A nanobody against a MarR-type helix-turn-helix protein

The target was an HTH marR-type domain-containing protein from Pseudomonadota, a member of a family known for regulating bacterial transcription.

Target sequence: MHGDDSNGIDYSMLQSRLGYKLRRAQMVYFDVFFEACAQEGITPGLFSILAIIYHNPGLTQTAVSVALDVDRSAMVAAIDKLEGMEVVERRKSKNDRRSYALYLTEQGKAFTERLNRKVVAGEEAFTTFMKDGEKEWLLDLLDRIIRARRDG

The site lay mainly along the target helix bearing Phe30, Asp31, Phe34, Glu35, Ala38 and Gln39, and on the stretch from Gly41 to Gly45 that followed, with Leu68 and Val70 nearby. It offered aromatic rings, acidic side chains and accessible backbone.

Starting nanobody: QVQLQESGGGLVQAGGSLRLSCTTSGRTSSIYILSWFRQAPGEEREFVGAIHRSSGRAYYADSVKGRFTISRDNAKNTFYLQMNSLKTEDTAVYYCAAITIEDNNILKSDIYWGQGTQVTVSS

Here is the predicted structure of the unmutated complex.
């Protein structure tokens, strides 16, 4: 196999498909996201949980599971890891003794903010080819695609 | 479930070279990025560099850039850290860590750590 990954392969039928382009773009974005997380020794999945709690302090584990579409046992394991890292804490709810509300510790807030800055910097370095307004336009189109099957 | 084992640590004089290996087993195809970290006594664990398993693209912390090279041999499920021009401040326990992904879903990601190998650089 040559060192050139394209190798002259004709992708004509796929090149014009939105789904193909979206998957190819997602693969590149995963590299950016994973690199930022790898530098901090954390997974993208664990970071996503931190990001949700950061802006929604007091959510239950179930609410976070639903928000991220992660099964219950995987969420319990993830929260246990984050608690062991001292970045998340559970507080018992007065309104529901059978559930815990999730909060970032002060260390967890600082960690989440630092990691987010690395993620943002990686994305910005990657997308310098975009002209003014193109990012916002693309985000709007992606949102409309996501909603199209849910609203129909 | 990925298992990692570092090897190749030891004592080396400043200016010298050493190559570490990280042998992986289990669901090794799920590894997305393999990273190297190091930790000196009393210090926080420090990122050294990382390599993408599939593409082989690597990147490094500024403190080691130009001196350290990460590579992989996917057929042997092994990753390498080549350390050249070693300095006494490179003395640390070196760890490899693998970030995995399932179903191309970032929310199904995990991280696995090796147990570490000691590198000592004498003056």
């Amino acid at each position: 196999m040559h060192g050139d990954d394209s190798n002259g392969i004709d992708y004509s039928m796929l090149q014009s498909r939105l789904g193909y382009k979206l998957r190819r773009a997602q693969m590149v974005y995963f590299d950016v996201f994973f690199e930022a997380c790898a530098q901090e020794g954390i997974t993208p999945g664990l970071f996503s949980i931190l990001a949700i709690i950061y802006h929604n302090p007091g959510l239950t584990q179930t609410a976070v599971s639903v928000a991220l579409d992660v099964d219950r046992s995987a969420m319990v394991a993830a929260i246990d890891k984050l608690e062991g890292m001292e970045v998340v804490e559970r507080r018992k709810s007065k309104n529901d003794r059978r559930s815990y509300a999730l909060y970032l510790t002060e260390q967890g807030k600082a960690f989440t903010e630092r990691l987010n800055r690395k993620v943002v910097a990686g994305e910005e370095a990657f997308t310098t080819f975009m002209k003014d307004g193109e990012k916002e336009w693309l985000l709007d189109l992606l949102d409309r695609i996501i909603r199209a099957r849910r609203d129909g | 479930q990925v298992q990692l084992q570092e090897s190749g640590g030891g004592l080396v004089q400043a200016g010298g070279s050493l190559r570490l290996s990280c042998t992986t087993s289990g669901r090794t195809s799920s590894i997305y990025i393999l990273s190297w970290f190091r930790q000196a006594p009393g210090e926080e664990r420090e990122f050294v560099g990382a390599i993408h398993r599939s593409s082989g693209r690597a990147y490094y912390a500024d403190s080691v850039k130009g001196r350290f090279t990460i590579s992989r041999d996917n057929a042997k499920n092994t990753f390498y850290l080549q350390m050249n021009s070693l300095k006494t401040e490179d003395t640390a326990v070196y760890y490899c860590a693998a970030i995995t992904i399932e179903d191309n879903n970032i929310l199904k990601s995990d991280i696995y750590w090796g147990q570490g190998t000691q590198v000592t650089v004498s003056s």

Residues were numbered consecutively along each chain, without an antibody numbering scheme. All mutations were in the binder, and each mutant was made from and compared with the working design, the best one up to that point. The structures and outcomes were all predicted by computation, and none was checked by experiment.

1. The mutant p.Asn105Tyr/p.Ile106Leu altered neighbors in CDR3. Asn105 had no consistent partner, while Ile106 lay against target Phe30 and shared a backbone hydrogen bond with target Gly45. Computed binding went down. In a shifted pose, Tyr105 reached target Val70, and Leu106 met target Phe30 and Pro44, its backbone now bonding to target Thr43. Binder Tyr32 lost its hydrogen bond to target Asp31, so the new packing may have come at the expense of existing contacts.

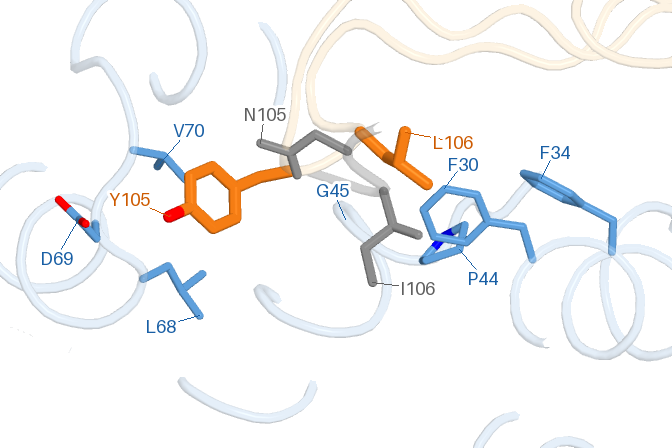
The p.Asn105Tyr/p.Ile106Leu mutations, with old side chains in gray, new ones in orange, and target residues including Phe30, Pro44, Gly45 and Val70 in blue. Here and below, any dashes link polar atoms that lie close in one sampled model; some don't hold up in repeat predictions, and the text doesn't count them.

2. In p.Ile33Val/p.Leu107Val, two side chains were shortened: Ile33 in CDR1, which touched target Phe34, and Leu107 in CDR3, which touched target Leu68 and Val70. Predicted binding was essentially unchanged, and the working design stayed. Val33 met target Phe34 and Ala38, whereas Val107 kept only Val70. Either both changes mattered little or their effects cancelled.

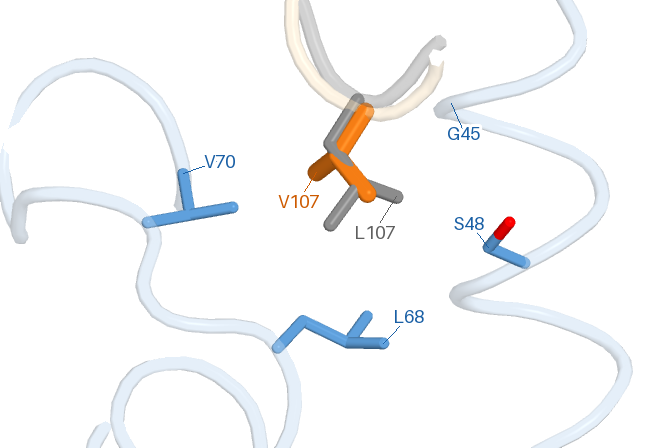
The p.Leu107Val mutation beside target Gly45, Ser48, Leu68 and Val70.

3. The CDR3 pair p.Asn104Gly/p.Ile111Leu replaced an asparagine hydrogen-bonded to target Gln26 and an isoleucine resting on target Gly41. The mutant was a better predicted binder and became the working design. Gly104 only grazed target Phe30, and Leu111 remained on Gly41. These contacts did not explain the gain, although glycine may have let the loop adopt a less strained shape.

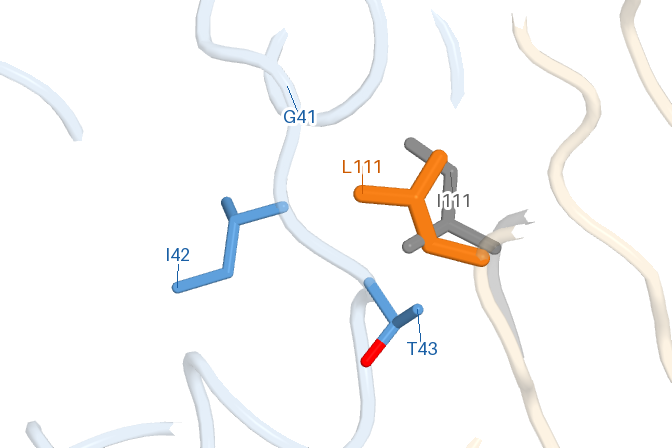
The p.Ile111Leu mutation near target Gly41, Ile42 and Thr43.

4. The mutation p.Ile99Val took one carbon from a CDR3 side chain seated against target Phe34, Cys37 and Ala38. It was predicted to diminish binding greatly. No reliable arrangement of the complex emerged, so new contacts could not be assigned. The full length of isoleucine was probably needed to fill this nonpolar patch.

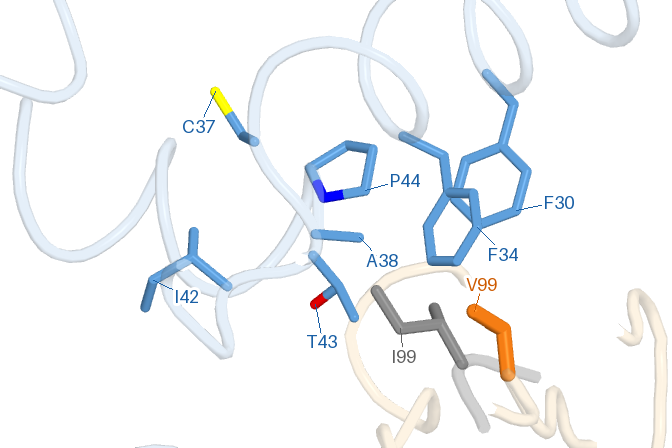
The p.Ile99Val mutation among target residues including Phe34, Cys37 and Ala38.

5. Ser35 of CDR1, in marginal contact with target Ala38, was given a large ring system by p.Ser35Trp. The calculation strongly disfavored this mutant and could not place it on the target with confidence. Tryptophan was probably too bulky for the space facing the helix.

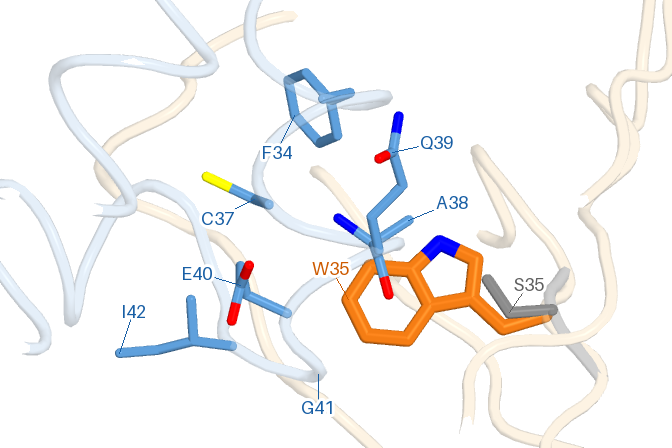
The p.Ser35Trp mutant laid onto the working design's pose, near target Phe34, Ala38 and Gln39.

6. The mutant p.Ile106Arg/p.Leu111Trp changed two aliphatic residues of CDR3. Ile106 nestled among target Phe30, Phe33, Phe34 and Pro44 while bonding to the Gly45 backbone, and Leu111 lay on target Gly41. The result was a far poorer predicted binder, with no dependable pose. Burying a charge among phenylalanines would be costly, but the bulk of tryptophan could also have been responsible.

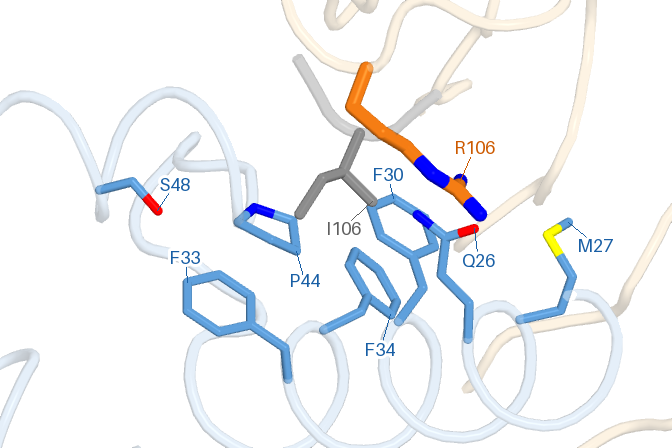
The p.Ile106Arg mutation with target residues including Phe30, Phe33, Phe34 and Pro44.

7. Two side chains were exchanged for their isomers in p.Ile33Leu/p.Leu111Ile. In the working design, Ile33 touched target Glu35 and Ala38, and Leu111 touched target Gly41. The pair was expected to hurt binding. The nanobody shifted, leaving Leu33 just brushing target Asp31 and setting Ile111 against target Phe34, Ala38 and Thr43, while binder Tyr32 came away from Phe34. Since size was conserved, branching at one or both positions probably affected how the binder sat.

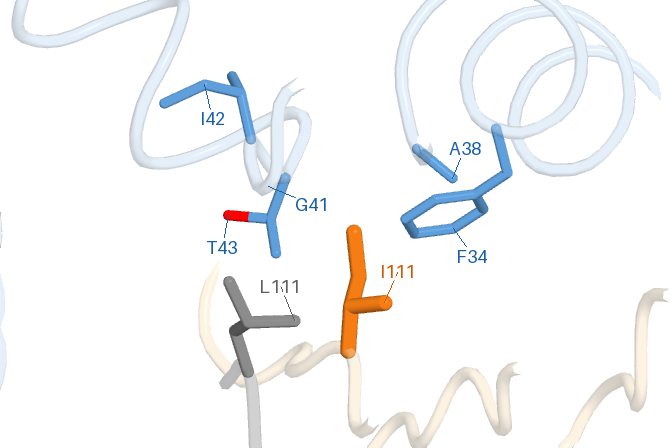
The p.Leu111Ile mutation near target Phe34, Ala38, Gly41 and Thr43.

8. With p.Ser35Val, the serine that scarcely reached target Ala38 became a branched, nonpolar residue. Computed binding went up, and the mutation was carried forward. Val35 fitted against Ala38, and the binder's framework residues Phe37 and Phe47 gained contact with target Gly41 and Ala38, respectively. Valine seemed to fill a gap that serine left open and that tryptophan would overfill.

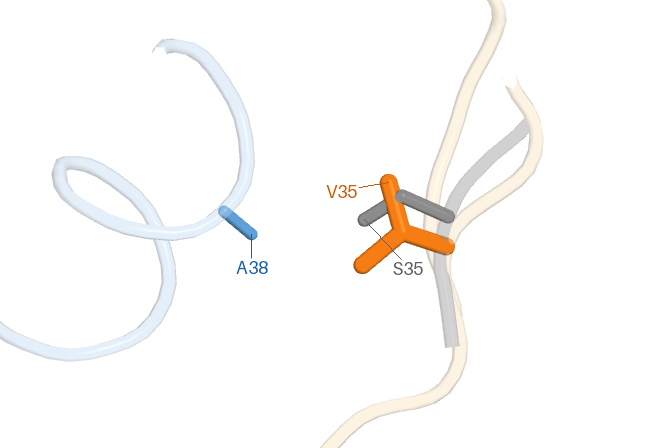
The p.Ser35Val mutation opposite target Ala38.

9. The mutation p.Ser109Asn enlarged a CDR3 residue that hydrogen-bonded to the backbone of target Gly45. Computed binding fell sharply. Asn109 kept that bond, added one to target Thr43, and pressed against Thr43 and Pro44. However, the backbone bond between binder Ile106 and Gly45 disappeared, as did the contact of binder Phe47 with target Ala38. The larger side chain apparently gained its contacts by displacing more valuable ones.

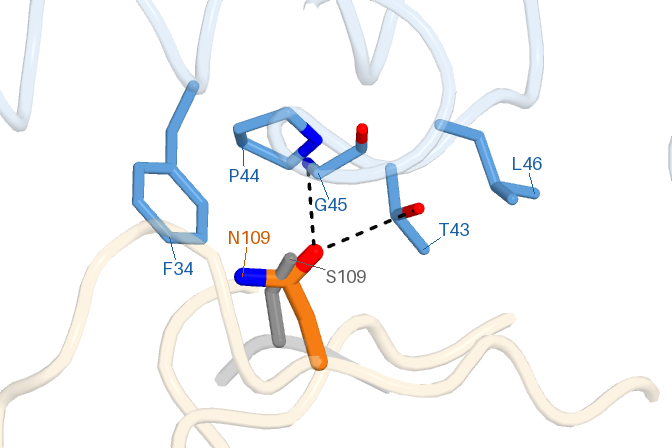
The p.Ser109Asn mutation beside target Thr43, Pro44 and Gly45.

10. In CDR2, p.Arg57Lys substituted one positive residue for another at a salt bridge with target Glu35. The calculation had no clear preference, and arginine was retained. Lys57 made only glancing contact with Glu35, suggesting that this bridge contributed little, as is common for ion pairs that compete with water.

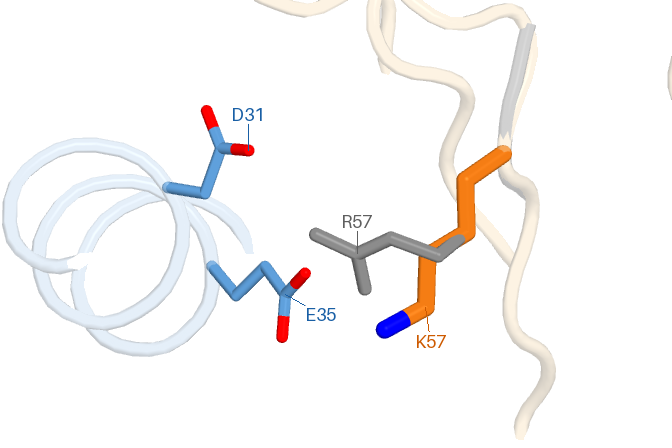
The p.Arg57Lys mutation facing target Asp31 and Glu35.

11. The mutant p.Tyr32Phe/p.Ile106Leu combined two conservative changes. Tyr32 of CDR1 lay against target Phe30 and Phe34 and hydrogen-bonded to target Asp31, while Ile106 sat among the target's phenylalanines and Pro44. This was a poorer predicted binder. Leu106 preserved the isoleucine's contacts, including the backbone bond, and Phe32 kept the aromatic packing but lost the bond to Asp31. The missing hydroxyl was a plausible cause, though leucine's shape could not be excluded.

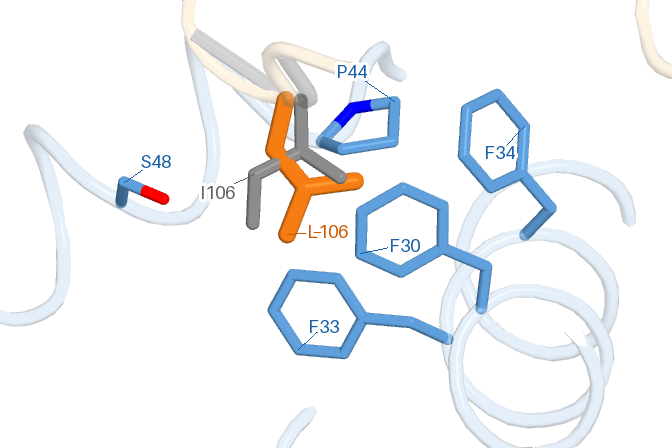
The p.Ile106Leu mutation among target Phe30, Phe33, Phe34 and Pro44.

12. Both mutations in p.Ser54Arg/p.Tyr59Phe fell in CDR2. Ser54 skimmed target Met1, while Tyr59 rested on target Glu35 and Gln39 and hydrogen-bonded to the Glu35 backbone. The pair was predicted to boost binding and entered the working design. Arg54 found no lasting partner, Phe59 kept the packing without the bond, and binder Ile99 gained contact with target Cys37. The contacts gave no clear explanation, although added positive charge might have suited the acidic helix.

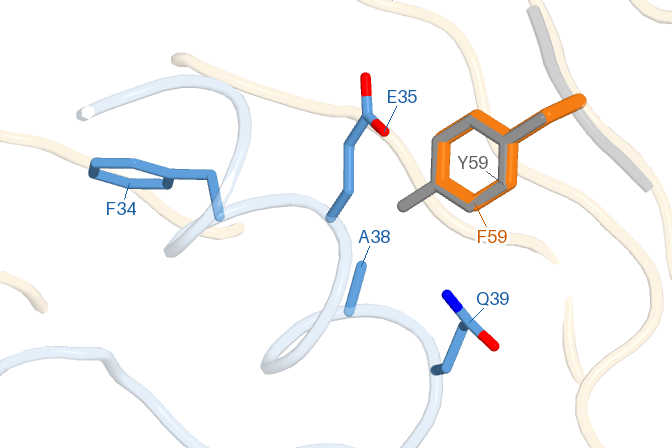
The p.Tyr59Phe mutation alongside target Phe34, Glu35, Ala38 and Gln39.

13. The mutation p.Ile33Tyr put an aromatic ring where isoleucine touched target Phe34, Glu35 and Ala38. It was expected to hurt binding severely. Tyr33 stayed on Phe34 and Glu35 and hydrogen-bonded to the latter, but left Ala38. Binder His52 lost its own bond to Glu35 and its packing against target Asp31, and binder Tyr32 lost its bond to the Asp31 backbone. The ring probably crowded its neighbors.

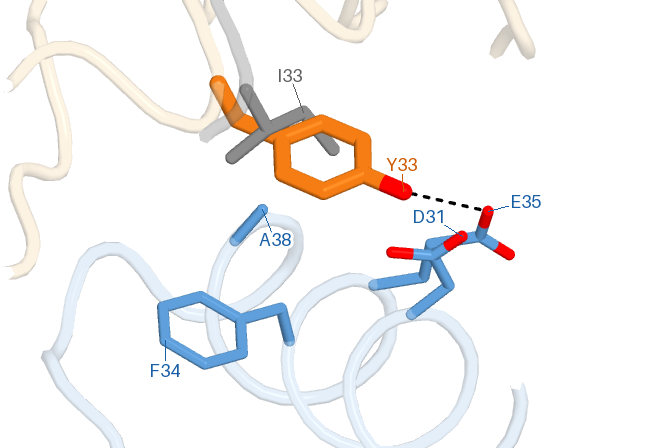
The p.Ile33Tyr mutation against target Asp31, Phe34, Glu35 and Ala38.

14. In p.Arg57Lys/p.Phe59Leu, the residues replaced were an arginine now forming salt bridges with target Asp31 and Glu35, and a phenylalanine lying on target Glu35 and Gln39. Computed binding went down steeply. Lys57 paired only with Glu35, Leu59 kept the same partners, and binder Tyr32 lost its bond to the Asp31 backbone. The earlier tolerance of lysine cast suspicion on removing the ring, but that result came from a different working design, so neither mutation was isolated.

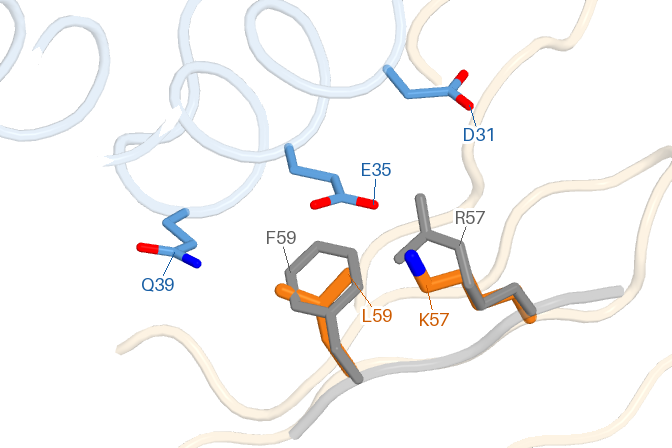
The p.Arg57Lys/p.Phe59Leu mutations near target Asp31, Glu35 and Gln39.

15. The mutant p.Tyr32Gln/p.Ile99Leu changed two residues that shared target Phe34. Tyr32 also engaged target Phe30 and Asp31, and Ile99 reached target Cys37, Ala38 and Thr43. The combination was disfavored by the calculation. Gln32 retained only Phe34, Leu99 traded Cys37 and Ala38 for target Pro44, and binder Ile101 parted from Phe30. Thinner coverage of the helix probably outweighed small gains along the following loop.

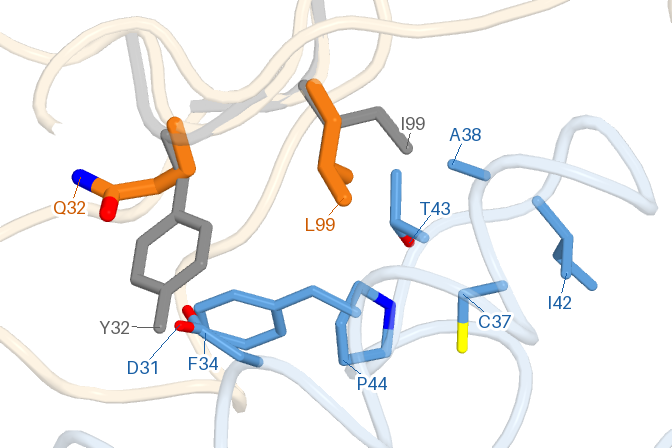
The p.Tyr32Gln/p.Ile99Leu mutations with target residues including Asp31, Phe34, Thr43 and Pro44.

16. The mutation p.Asp110Tyr removed a negative charge from CDR3. Asp110 had formed a salt bridge with target Lys81 in the starting design, but by now only brushed Lys81 and target Thr43. Predicted binding held about level, and the mutation was not adopted. Tyr110 made slight contact with Thr43 alone, consistent with a peripheral position.

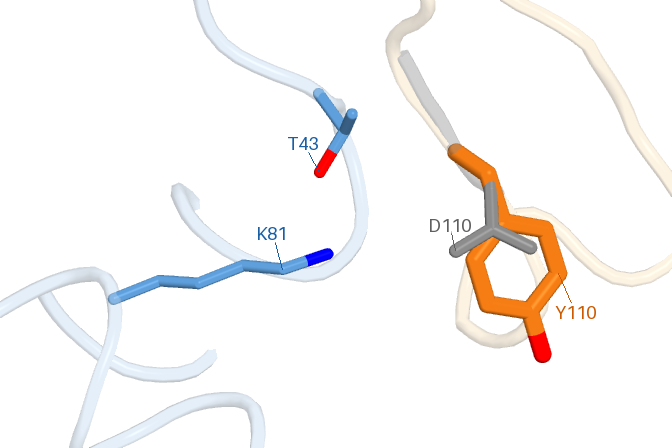
The p.Asp110Tyr mutation near target Thr43 and Lys81.

17. Within CDR3, p.Ile101Val/p.Gly104Ile shortened a side chain lying on target Phe30 and Phe34 and enlarged a residue that grazed Phe30. The mutant was a much poorer predicted binder. Val101 had no persistent contact, and Ile104 merely skimmed target Arg23, Gln26 and Phe30. Binder Tyr32, Ile33 and Ile99 also lost contacts. Reduced cover of the phenylalanines, a stiffer loop, or both could have caused the decline.

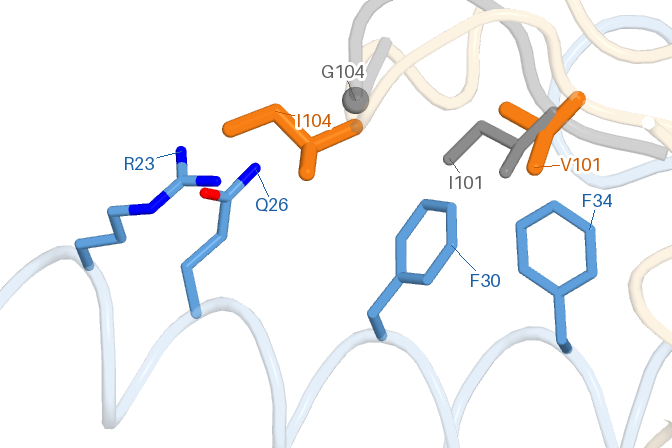
The p.Ile101Val/p.Gly104Ile mutations beside target Arg23, Gln26, Phe30 and Phe34.

18. The mutation p.Tyr32Ala cut back a residue that lay against target Phe30, Asp31 and Phe34 and hydrogen-bonded to the side chain and backbone of Asp31. It was predicted to diminish binding. Ala32 touched only Phe34, while binder Ile106 and Leu107 drew away from target Phe34 and Val70, respectively. Tyrosine thus appeared both to grip the helix and to help seat CDR3.

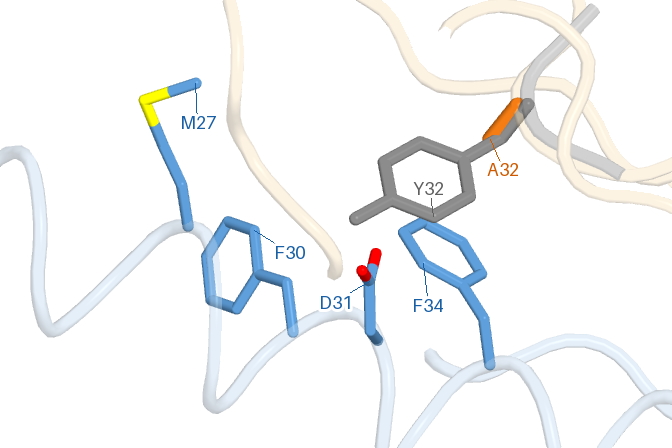
The p.Tyr32Ala mutation opposite target Met27, Phe30, Asp31 and Phe34.

The best design overall was mutant 12, which carried p.Ser35Val/p.Ser54Arg/p.Tyr59Phe/p.Asn104Gly/p.Ile111Leu. It was a far better predicted binder than the starting nanobody, and its interface was modelled with confidence.

Final sequence: QVQLQESGGGLVQAGGSLRLSCTTSGRTSSIYILVWFRQAPGEEREFVGAIHRRSGRAFYADSVKGRFTISRDNAKNTFYLQMNSLKTEDTAVYYCAAITIEDGNILKSDLYWGQGTQVTVSS

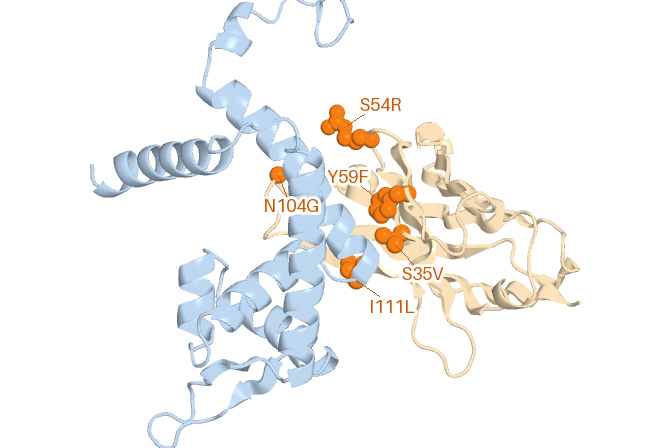
The whole final complex, with the target in pale blue, the binder in pale orange, and side chains that differ from the start as orange spheres.

The predictions favored a binder that covered target Phe30, Phe33, Phe34 and Ala38 with closely fitted aliphatic side chains, supplied by Ile33, Val35, Ile99, Ile101 and Ile106. Single mutations gave the clearest support to isoleucine at binder position 99 and valine at 35, and position 33 seemed suited to isoleucine or valine. The evidence for positions 101 and 106 came only from paired mutations.

Around this core, the favored binder used Tyr32 to combine aromatic packing with hydrogen bonding to target Asp31. Its His52 and Arg57 faced target Asp31 and Glu35, and an aromatic ring at position 59, needing no hydroxyl, lay over target Glu35 and Gln39. The small binder residue Ser109 and the backbone of Ile106 together held the backbone of target Gly45. Binder position 110, and perhaps 107, allowed more latitude.

The predictions argued against large rings at binder positions 33 and 35, shortening at 99, and asparagine at 109. Less certainly, they argued against a charge at 106, loss of the ring at 59, and shortening 101 while enlarging 104. A new contact or hydrogen bond was generally not favored when it unseated those already holding the target helix and Gly45.